# Side-chain replacements in a nanobody directed at a Bacillus YolD-like protein

The target is a YolD-like family protein from Bacillus, and the sequence used here may represent one domain of it.

Target sequence: MLPEHVARLNPIIDEQQAEEFEAAIAYAMSVNKPLIFSIYESGVVNQLKGFTQYINYEKKMLHIKELSDDIHFVLLDDIVGVSYD

The binder is a nanobody (VHH) with this starting sequence: EVQLQASGGGLVQAGGSLRLSCAASRSIFGILAMGWYRQAPGKQRELVASIDVMGSTNYPDSVKGRFAISRDNAENTVYLQMNSLKPEDTAVYYCNTEGLFTNDFWGQGTQVTVSS

Folding the sequences together gives this model.
């Protein structure tokens, strides 16, 4: 756990957010549309726009393809936001 | 949160067929994956069929070619068609939802008994 005074704490997503993120991913995958993911990494939140191509349930990881065709592997624990484009 | 109700079990002769239904208490449109599991007395619960939001299915070799899972979002129901049933298919069958950020939810089971 990071010190309160020095670093940003990891956001805790609540049950409602979990349901909303999951529904958005399910919908976007079913209609092949991109999402904007907010990813917390090393104290910083960055946005990634892309298509969810595969869900690795064992590793708890998404394979997200950008419009540039670059593939990103993103852990579920790092996702703090999901929104439509 | 979703409540699941499995039904359609019963007694059937070997070689026969059954269709199980799993009705959800709310829309399944936002549920990424649903599945069927079975558990015989003294054995661990095992996956029998799964289907994701894209319609992709998965089956273990023990049932592949005999069982078919399908998903009806309009009816909020997942089905398991079981053909060419064998006595070793005898078990309590459970349906579930498989979440990413959310918990898995399990329905009450339905008994399937296949007599020789």
């Amino acid at each position: 756990m990071l010190p309160e005074h020095v670093a940003r704490l990891n956001p805790i997503i609540d049950e409602q957010q979990a349901e909303e993120f999951e529904a958005a991913i399910a919908y976007a995958m079913s209609v092949n549309k991109p999402l904007i993911f907010s990813i917390y990494e090393s104290g910083v939140v960055n946005q990634l726009k892309g298509f969810t191509q595969y869900i690795n349930y064992e590793k708890k990881m998404l394979h997200i393809k950008e419009l540039s065709d670059d593939i990103h592997f993103v852990l579920l624990d790092d996702i703090v936001g999901v929104s439509y484009d | 949160e979703v409540q699941l109700q499995a039904s359609g079990g019963g007694l059937v002769q070997a070689g026969g067929s059954l269709r199980l239904s799993c009705a959800a208490s709310r829309s399944i449109f936002g549920i990424l994956a649903m599945g069927w599991y079975r558990q015989a007395p003294g054995k661990q619960r095992e996956l029998v069929a799964s289907i994701d939001v894209m319609g992709s299915t998965n089956y273990p070799d023990s049932v592949k070619g005999r069982f078919a899972i399908s998903r009806d979002n309009a009816e909020n129901t997942v089905y398991l068609q079981m053909n060419s049933l064998k006595p070793e298919d005898t078990a309590v069958y459970y349906c579930n939802t498989e979440g990413l950020f959310t918990n898995d939810f399990w329905g009450q089971g339905t008994q399937v008994t296949v007599s020789s």

The site centres on a helical stretch of the target from E15 to S30, where glutamates such as E19 and E22 lie among the nonpolar A18, F21, I25, A26 and M29. It also takes in I55 on a strand, the helical L76, and I13, Y57 and I79 in loops. Both chains are numbered sequentially, without an antibody numbering scheme.

All structures and binding outcomes here are computed predictions, not laboratory measurements. Each trial alters the best design so far, called the baseline, and is judged against it. Replacements are always in the binder.

## 1. Positions 30 and 53

Replacing G with A at position 30 in CDR1, together with V to M at position 53 in CDR2, gives a poorer predicted binder. In the baseline, G30 grazes target E22, A23 and A26, while V53 rests against target A26 and M29. The variant cannot be placed reliably on the target. Both replacements add bulk near the helix, so crowding is plausible, but neither can be blamed individually. Both are dropped.

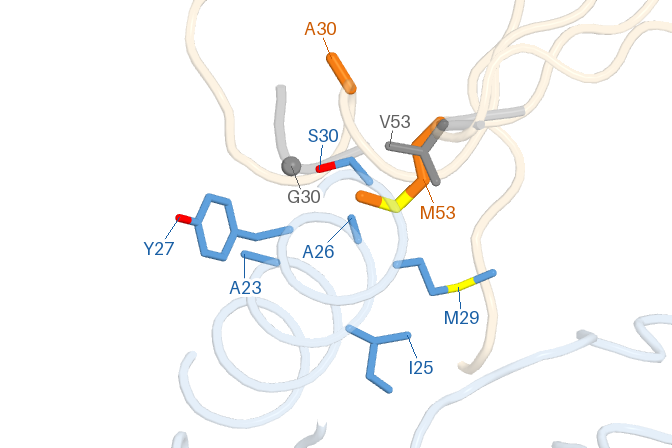
G to A at position 30 and V to M at position 53 are overlaid on the earlier pose, with old side chains in gray, new ones in orange and target residues, including A23, A26 and M29, in blue. Only one of the repeated predictions is pictured each time, with dashes for its possible hydrogen bonds; a bond that most other predictions lack is treated as absent in the text.

## 2. Position 29

With F to L at position 29 in CDR1, the design is superior by the score. F29 lies against target Y27, whereas L29 meets the same residue through a hydrogen bond between the two backbones. The smaller side chain may let the loop settle where the main chains can pair. L29 enters the baseline.

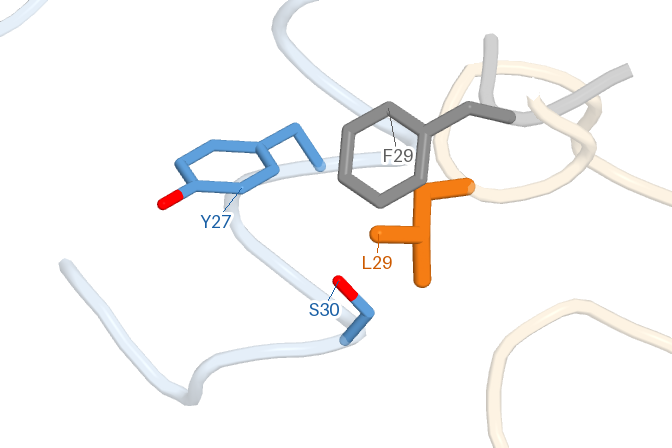
F to L at position 29 is shown with target Y27 and S30.

## 3. Position 32

The replacement of L to W at position 32 in CDR1 produces a far poorer predicted binder. L32 nestles among target E22, I25, A26 and I55, where helix and strand meet. With W32 there is no dependable model of the complex, which suggests that the large, rigid indole does not fit this space. The baseline keeps L32.

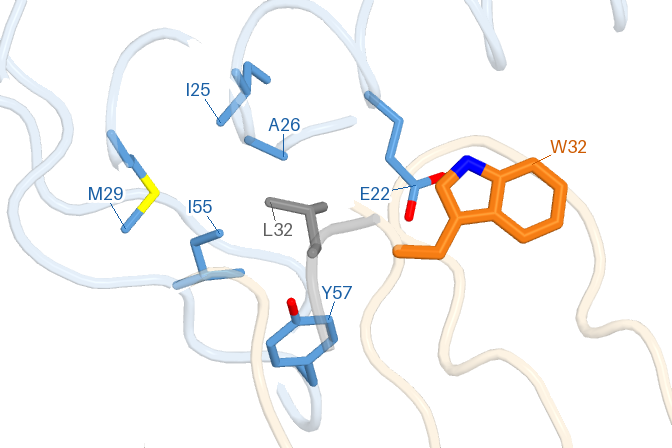
L to W at position 32 is shown among target E22, I25, A26 and I55.

## 4. Position 31

The variant with I to V at position 31 in CDR1 is far inferior by the score and is discarded. Either side chain only brushes target A26, so the contacts do not explain why losing one carbon costs so much. I31 may help support the shape of its own loop.

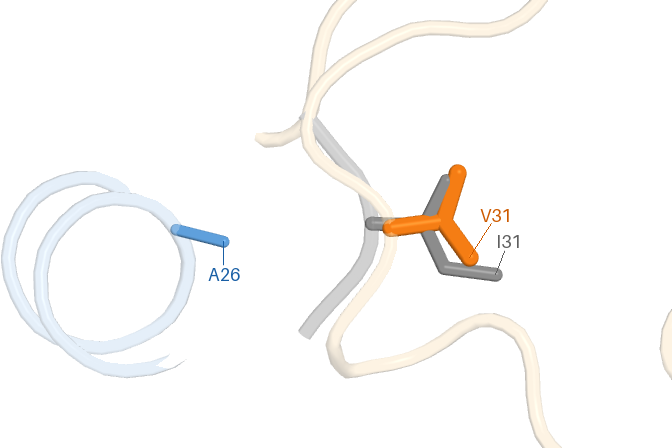
I to V at position 31 appears beside target A26.

## 5. Positions 31 and 54

Combining I to Y at position 31 with M to Y at position 54 in CDR2 yields a much poorer predicted binder. The baseline has I31 at the edge of target A26 and M54 against target M29, but the variant finds no convincing binding position. Either aromatic ring could be hard to accommodate, and their effects cannot be separated. Neither is kept.

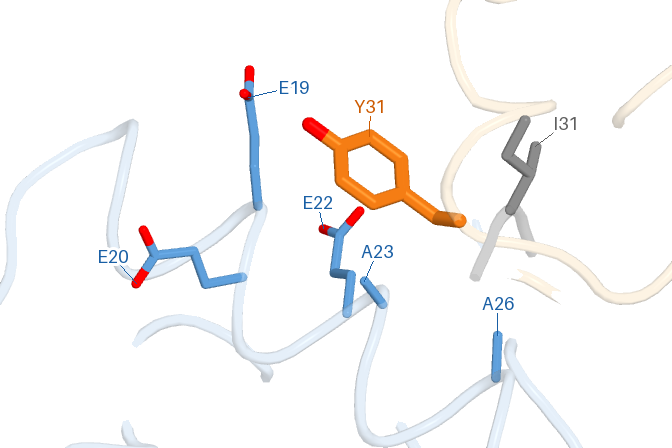
I to Y at position 31 is drawn with target E19, E22, A23 and A26.

## 6. Positions 31 and 100

The pairing of I to L at position 31 with L to Y at position 100 in CDR3 is far inferior by the score. L100 sits against target I55, Y57 and L76, and its backbone forms a hydrogen bond to target E22. The variant's placement is too uncertain to assign contacts. Tyrosine may be too large or too polar for this nonpolar patch, although the change at position 31 could also be responsible. The baseline stands.

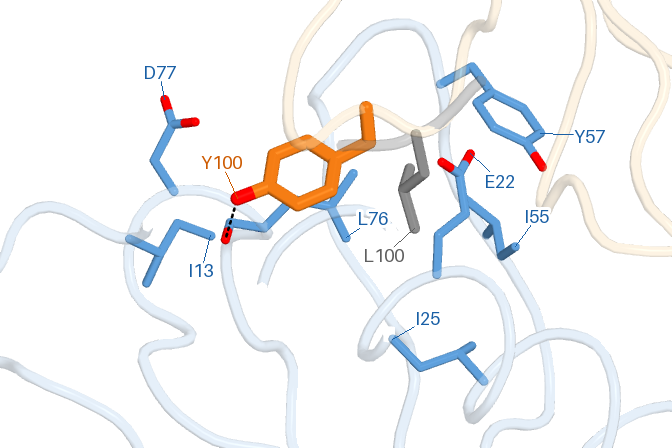
L to Y at position 100 is shown with target E22, I55, Y57 and L76.

## 7. Position 29

Changing L to Y at position 29 makes the design a poorer predicted binder. The backbone hydrogen bond with target Y27 disappears, leaving Y29 in faint contact with target A26. Binder L100 gains packing against target E22, evidently without making up the loss. Leucine outperforms both aromatic residues here, consistent with a ring hindering the loop's approach, and it is retained.

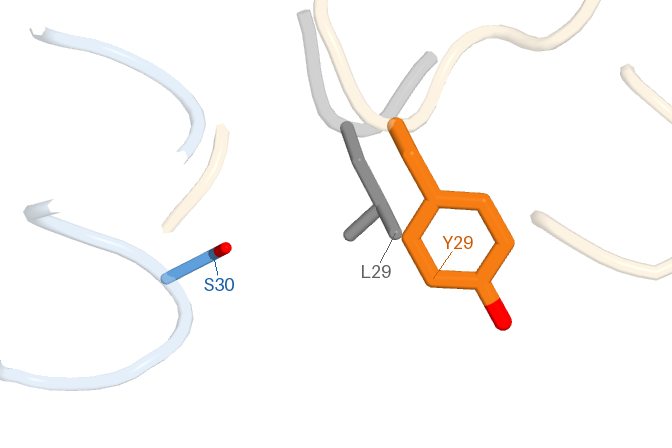
L to Y at position 29 appears with target S30.

## 8. Position 31

On its own, I to L at position 31 is inferior by the score and is not adopted. The marginal contact with target A26 is unchanged. Since the two residues are isomers, side-chain shape seems to matter as well as size. The loss is smaller than in trial 6, implying that Y100 adds a penalty in that pair.

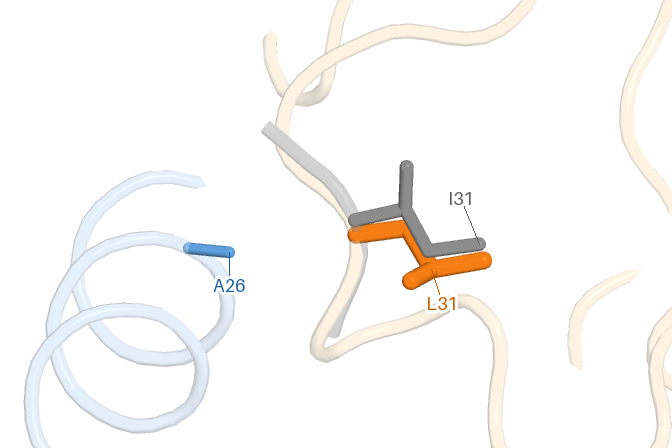
I to L at position 31 is drawn beside target A26.

## 9. Position 54

The design with M to L at position 54 is about level with the baseline by the score. Both side chains lie against target M29, and two nonpolar residues of similar size can plausibly serve this contact equally well. M54 stays.

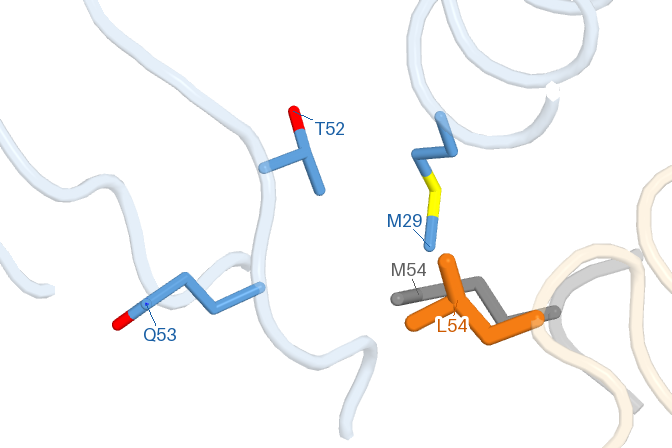
M to L at position 54 is shown with target M29, T52 and Q53.

## 10. Position 101

Changing F to I at position 101 in CDR3 gives a far poorer predicted binder. F101 occupies a largely hydrophobic pocket formed by target I13, A18, F21, E22, I25, L76 and I79, with its backbone hydrogen-bonded to E22. No reliable complex emerges for I101. Isoleucine is hydrophobic too, but probably lacks the reach and flat surface needed to fill the pocket. F101 is retained.

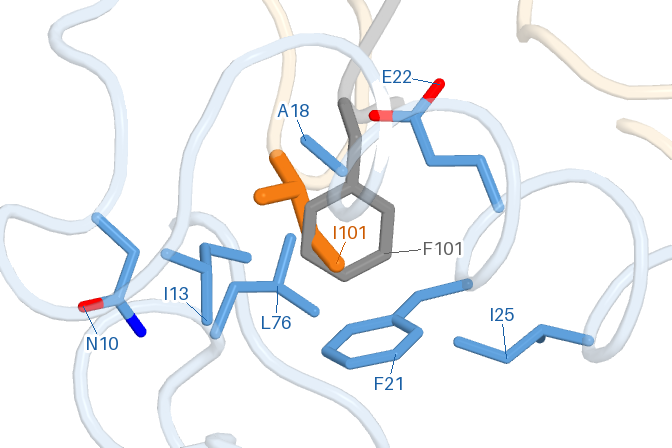
F to I at position 101 is shown among target I13, A18, F21, I25 and L76.

## 11. Position 32

Changing L to P at position 32 gives a better predicted binder. P32 keeps the contacts with target E22 and A26 but gives up those with I25 and I55. Elsewhere, binder A33 comes to rest on target Y57, the backbone of binder E98 forms a hydrogen bond to that tyrosine, and binder L100 gains contact with target E22.

Proline is compact and restricts the backbone, so it may let neighbouring residues seat more closely, a reading that also fits the result with bulky tryptophan. P32 joins L29 in the baseline.

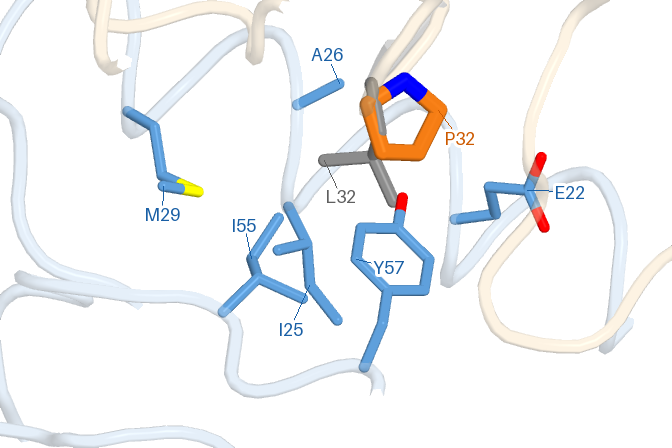
L to P at position 32 is drawn with target E22, I25, A26, I55 and Y57.

## 12. Position 33

With A to K at position 33 in CDR1, the design is a comparable predicted binder. K33 lies against target Y57 as alanine does, while the hydrogen bond from the backbone of binder E98 to Y57 is lost. There appears to be room for a long, charged side chain, but no net benefit. The baseline keeps A33.

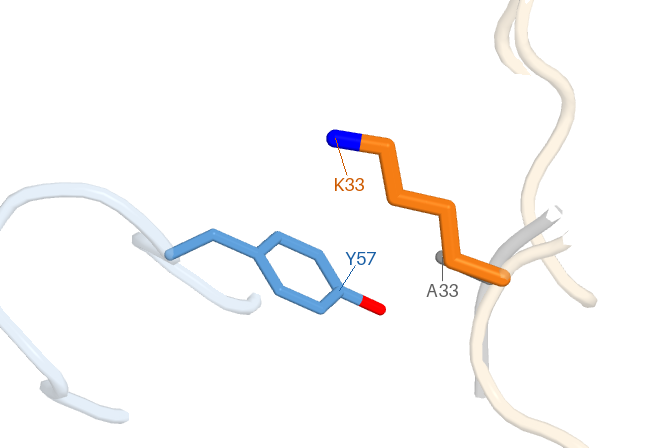
A to K at position 33 appears beside target Y57.

## 13. Position 101

The replacement of F to W at position 101 leaves the design essentially equal by the score. W101 touches the same pocket residues, preserves the backbone hydrogen bond to target E22 and adds a hydrogen bond to the backbone of target L76. The cost of fitting a larger ring may offset that bond. Set beside the isoleucine result, this suggests a preference for a broad aromatic side chain. F101 remains.

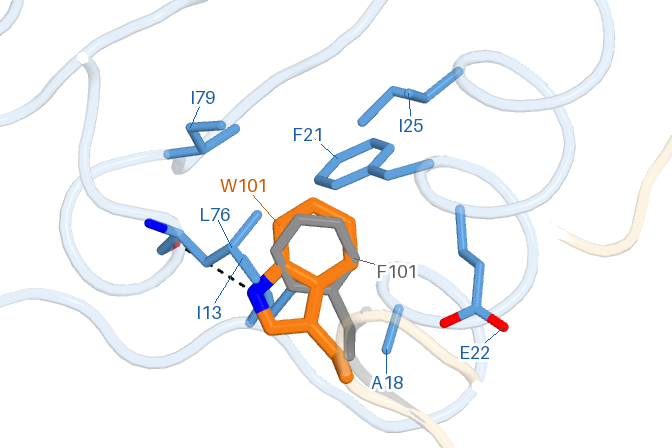
F to W at position 101 is shown among target F21, E22, I25, L76 and I79.

## 14. Positions 30 and 54

Together, G to S at position 30 and M to D at position 54 make a much poorer predicted binder. In the baseline, G30 skims the target helix and M54 leans on target M29, whereas the variant has no well-defined placement. Serine may crowd the helix, and aspartate trades a nonpolar contact for a negative charge near an acidic target. Either could account for the loss, and both are dropped.

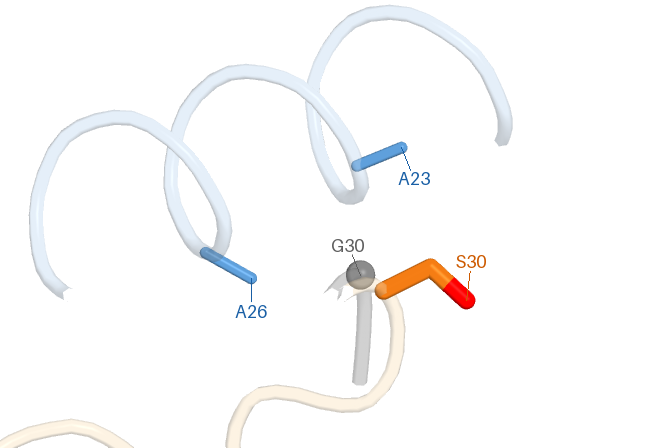
G to S at position 30 is overlaid on the earlier pose near target A23 and A26.

## 15. Position 100

The variant with L to V at position 100 is inferior by the score. V100 keeps the backbone hydrogen bond to target E22 and still reaches target I55, Y57 and L76, but loses the packing that leucine has against E22 and I25. Valine seems too short to span the patch as far as the helix, so L100 stays.

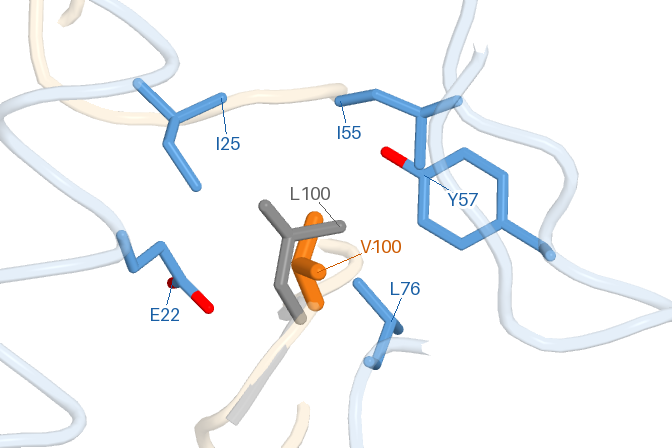
L to V at position 100 is drawn with target E22, I25, I55, Y57 and L76.

## 16. Position 31

A change of I to S at position 31 results in a far poorer predicted binder. S31 still lightly touches target A26, but binder L29 loses its backbone hydrogen bond with target Y27. This effect on a neighbour supports the idea that I31 holds CDR1 in shape, a role that valine and leucine also seem to fill less well. I31 is kept.

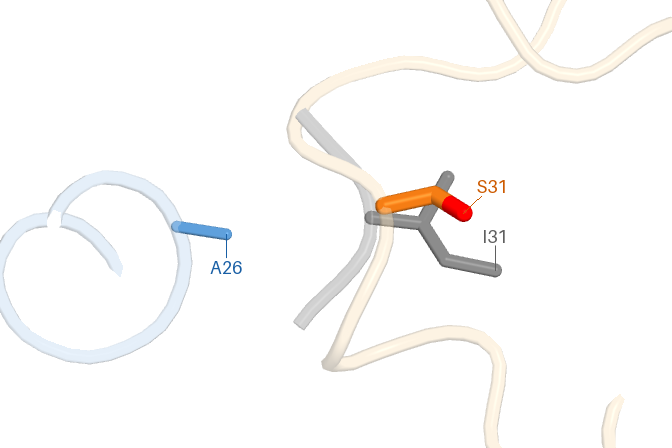
I to S at position 31 appears beside target A26.

## 17. Positions 33 and 98

The combination of A to K at position 33 and E to K at position 98 in CDR3 is superior by the score. Both lysines lie against target Y57, as their predecessors do. The backbone hydrogen bond from position 98 to Y57 is lost, as is a contact between binder V53 and target S30, so the contacts do not explain the gain.

Because K33 alone makes little difference in trial 12, the improvement points to K98, at least when K33 is present. Reversing a negative charge may suit this acidic target. Both replacements are carried forward.

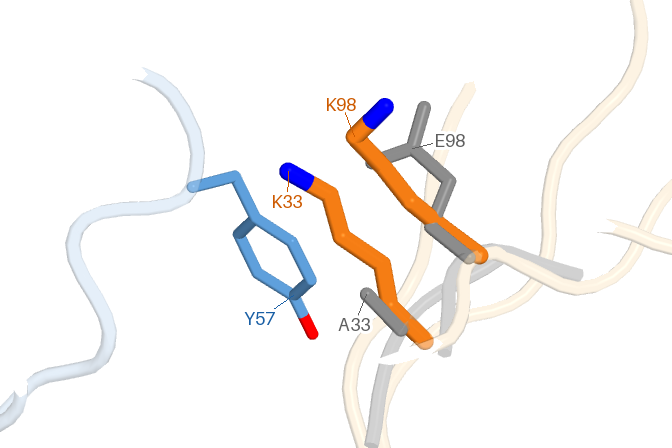
A to K at position 33 and E to K at position 98 are shown with target Y57.

## The resulting design and the preferences of the site

The best design comes from trial 17 and is a far better predicted binder than the starting nanobody. It carries F to L at position 29, L to P at position 32, A to K at position 33 and E to K at position 98.

Final sequence: EVQLQASGGGLVQAGGSLRLSCAASRSILGIPKMGWYRQAPGKQRELVASIDVMGSTNYPDSVKGRFAISRDNAENTVYLQMNSLKPEDTAVYYCNTKGLFTNDFWGQGTQVTVSS

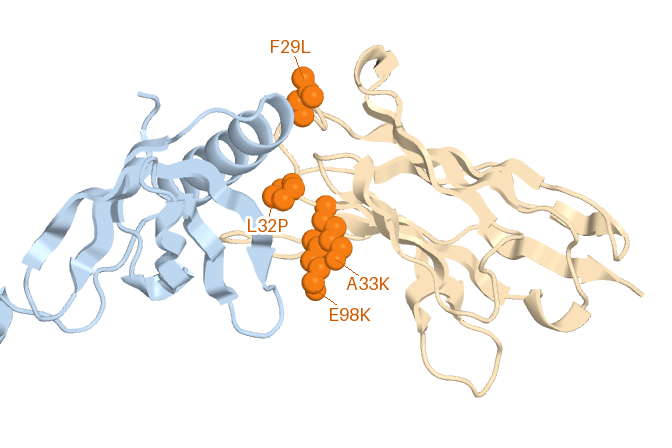
The whole final complex is shown with the target in pale blue, the binder in pale orange and the side chains that differ from the start as orange spheres.

The final interface is modelled with confidence, and CDR3 carries much of it. Binder L100, F101 and T102 all form backbone hydrogen bonds to target E22. T102, which is never varied, also bonds to E22 through its side chain and rests on target A18 and E19. In the framework, binder E1 forms a backbone hydrogen bond to target E19 but lies near the like charge of target E15.

The predictions favor an aromatic residue, F or W, in the pocket at binder position 101, with leucine beside it at 100. In CDR1 they favor leucine at 29, compact proline at 32 and isoleucine at 31, despite its slight contact with the target. They also favor lysines at 33 and 98 together against target Y57, and accept M or L at 54 against target M29.

The predictions disfavor shorter, branched side chains at 100 and 101, aromatic rings at 29 and 32, and every tested alternative at 31. Larger residues at 30 and 53, Y at 100, and Y or D at 54 also look best avoided, although that evidence comes only from paired replacements.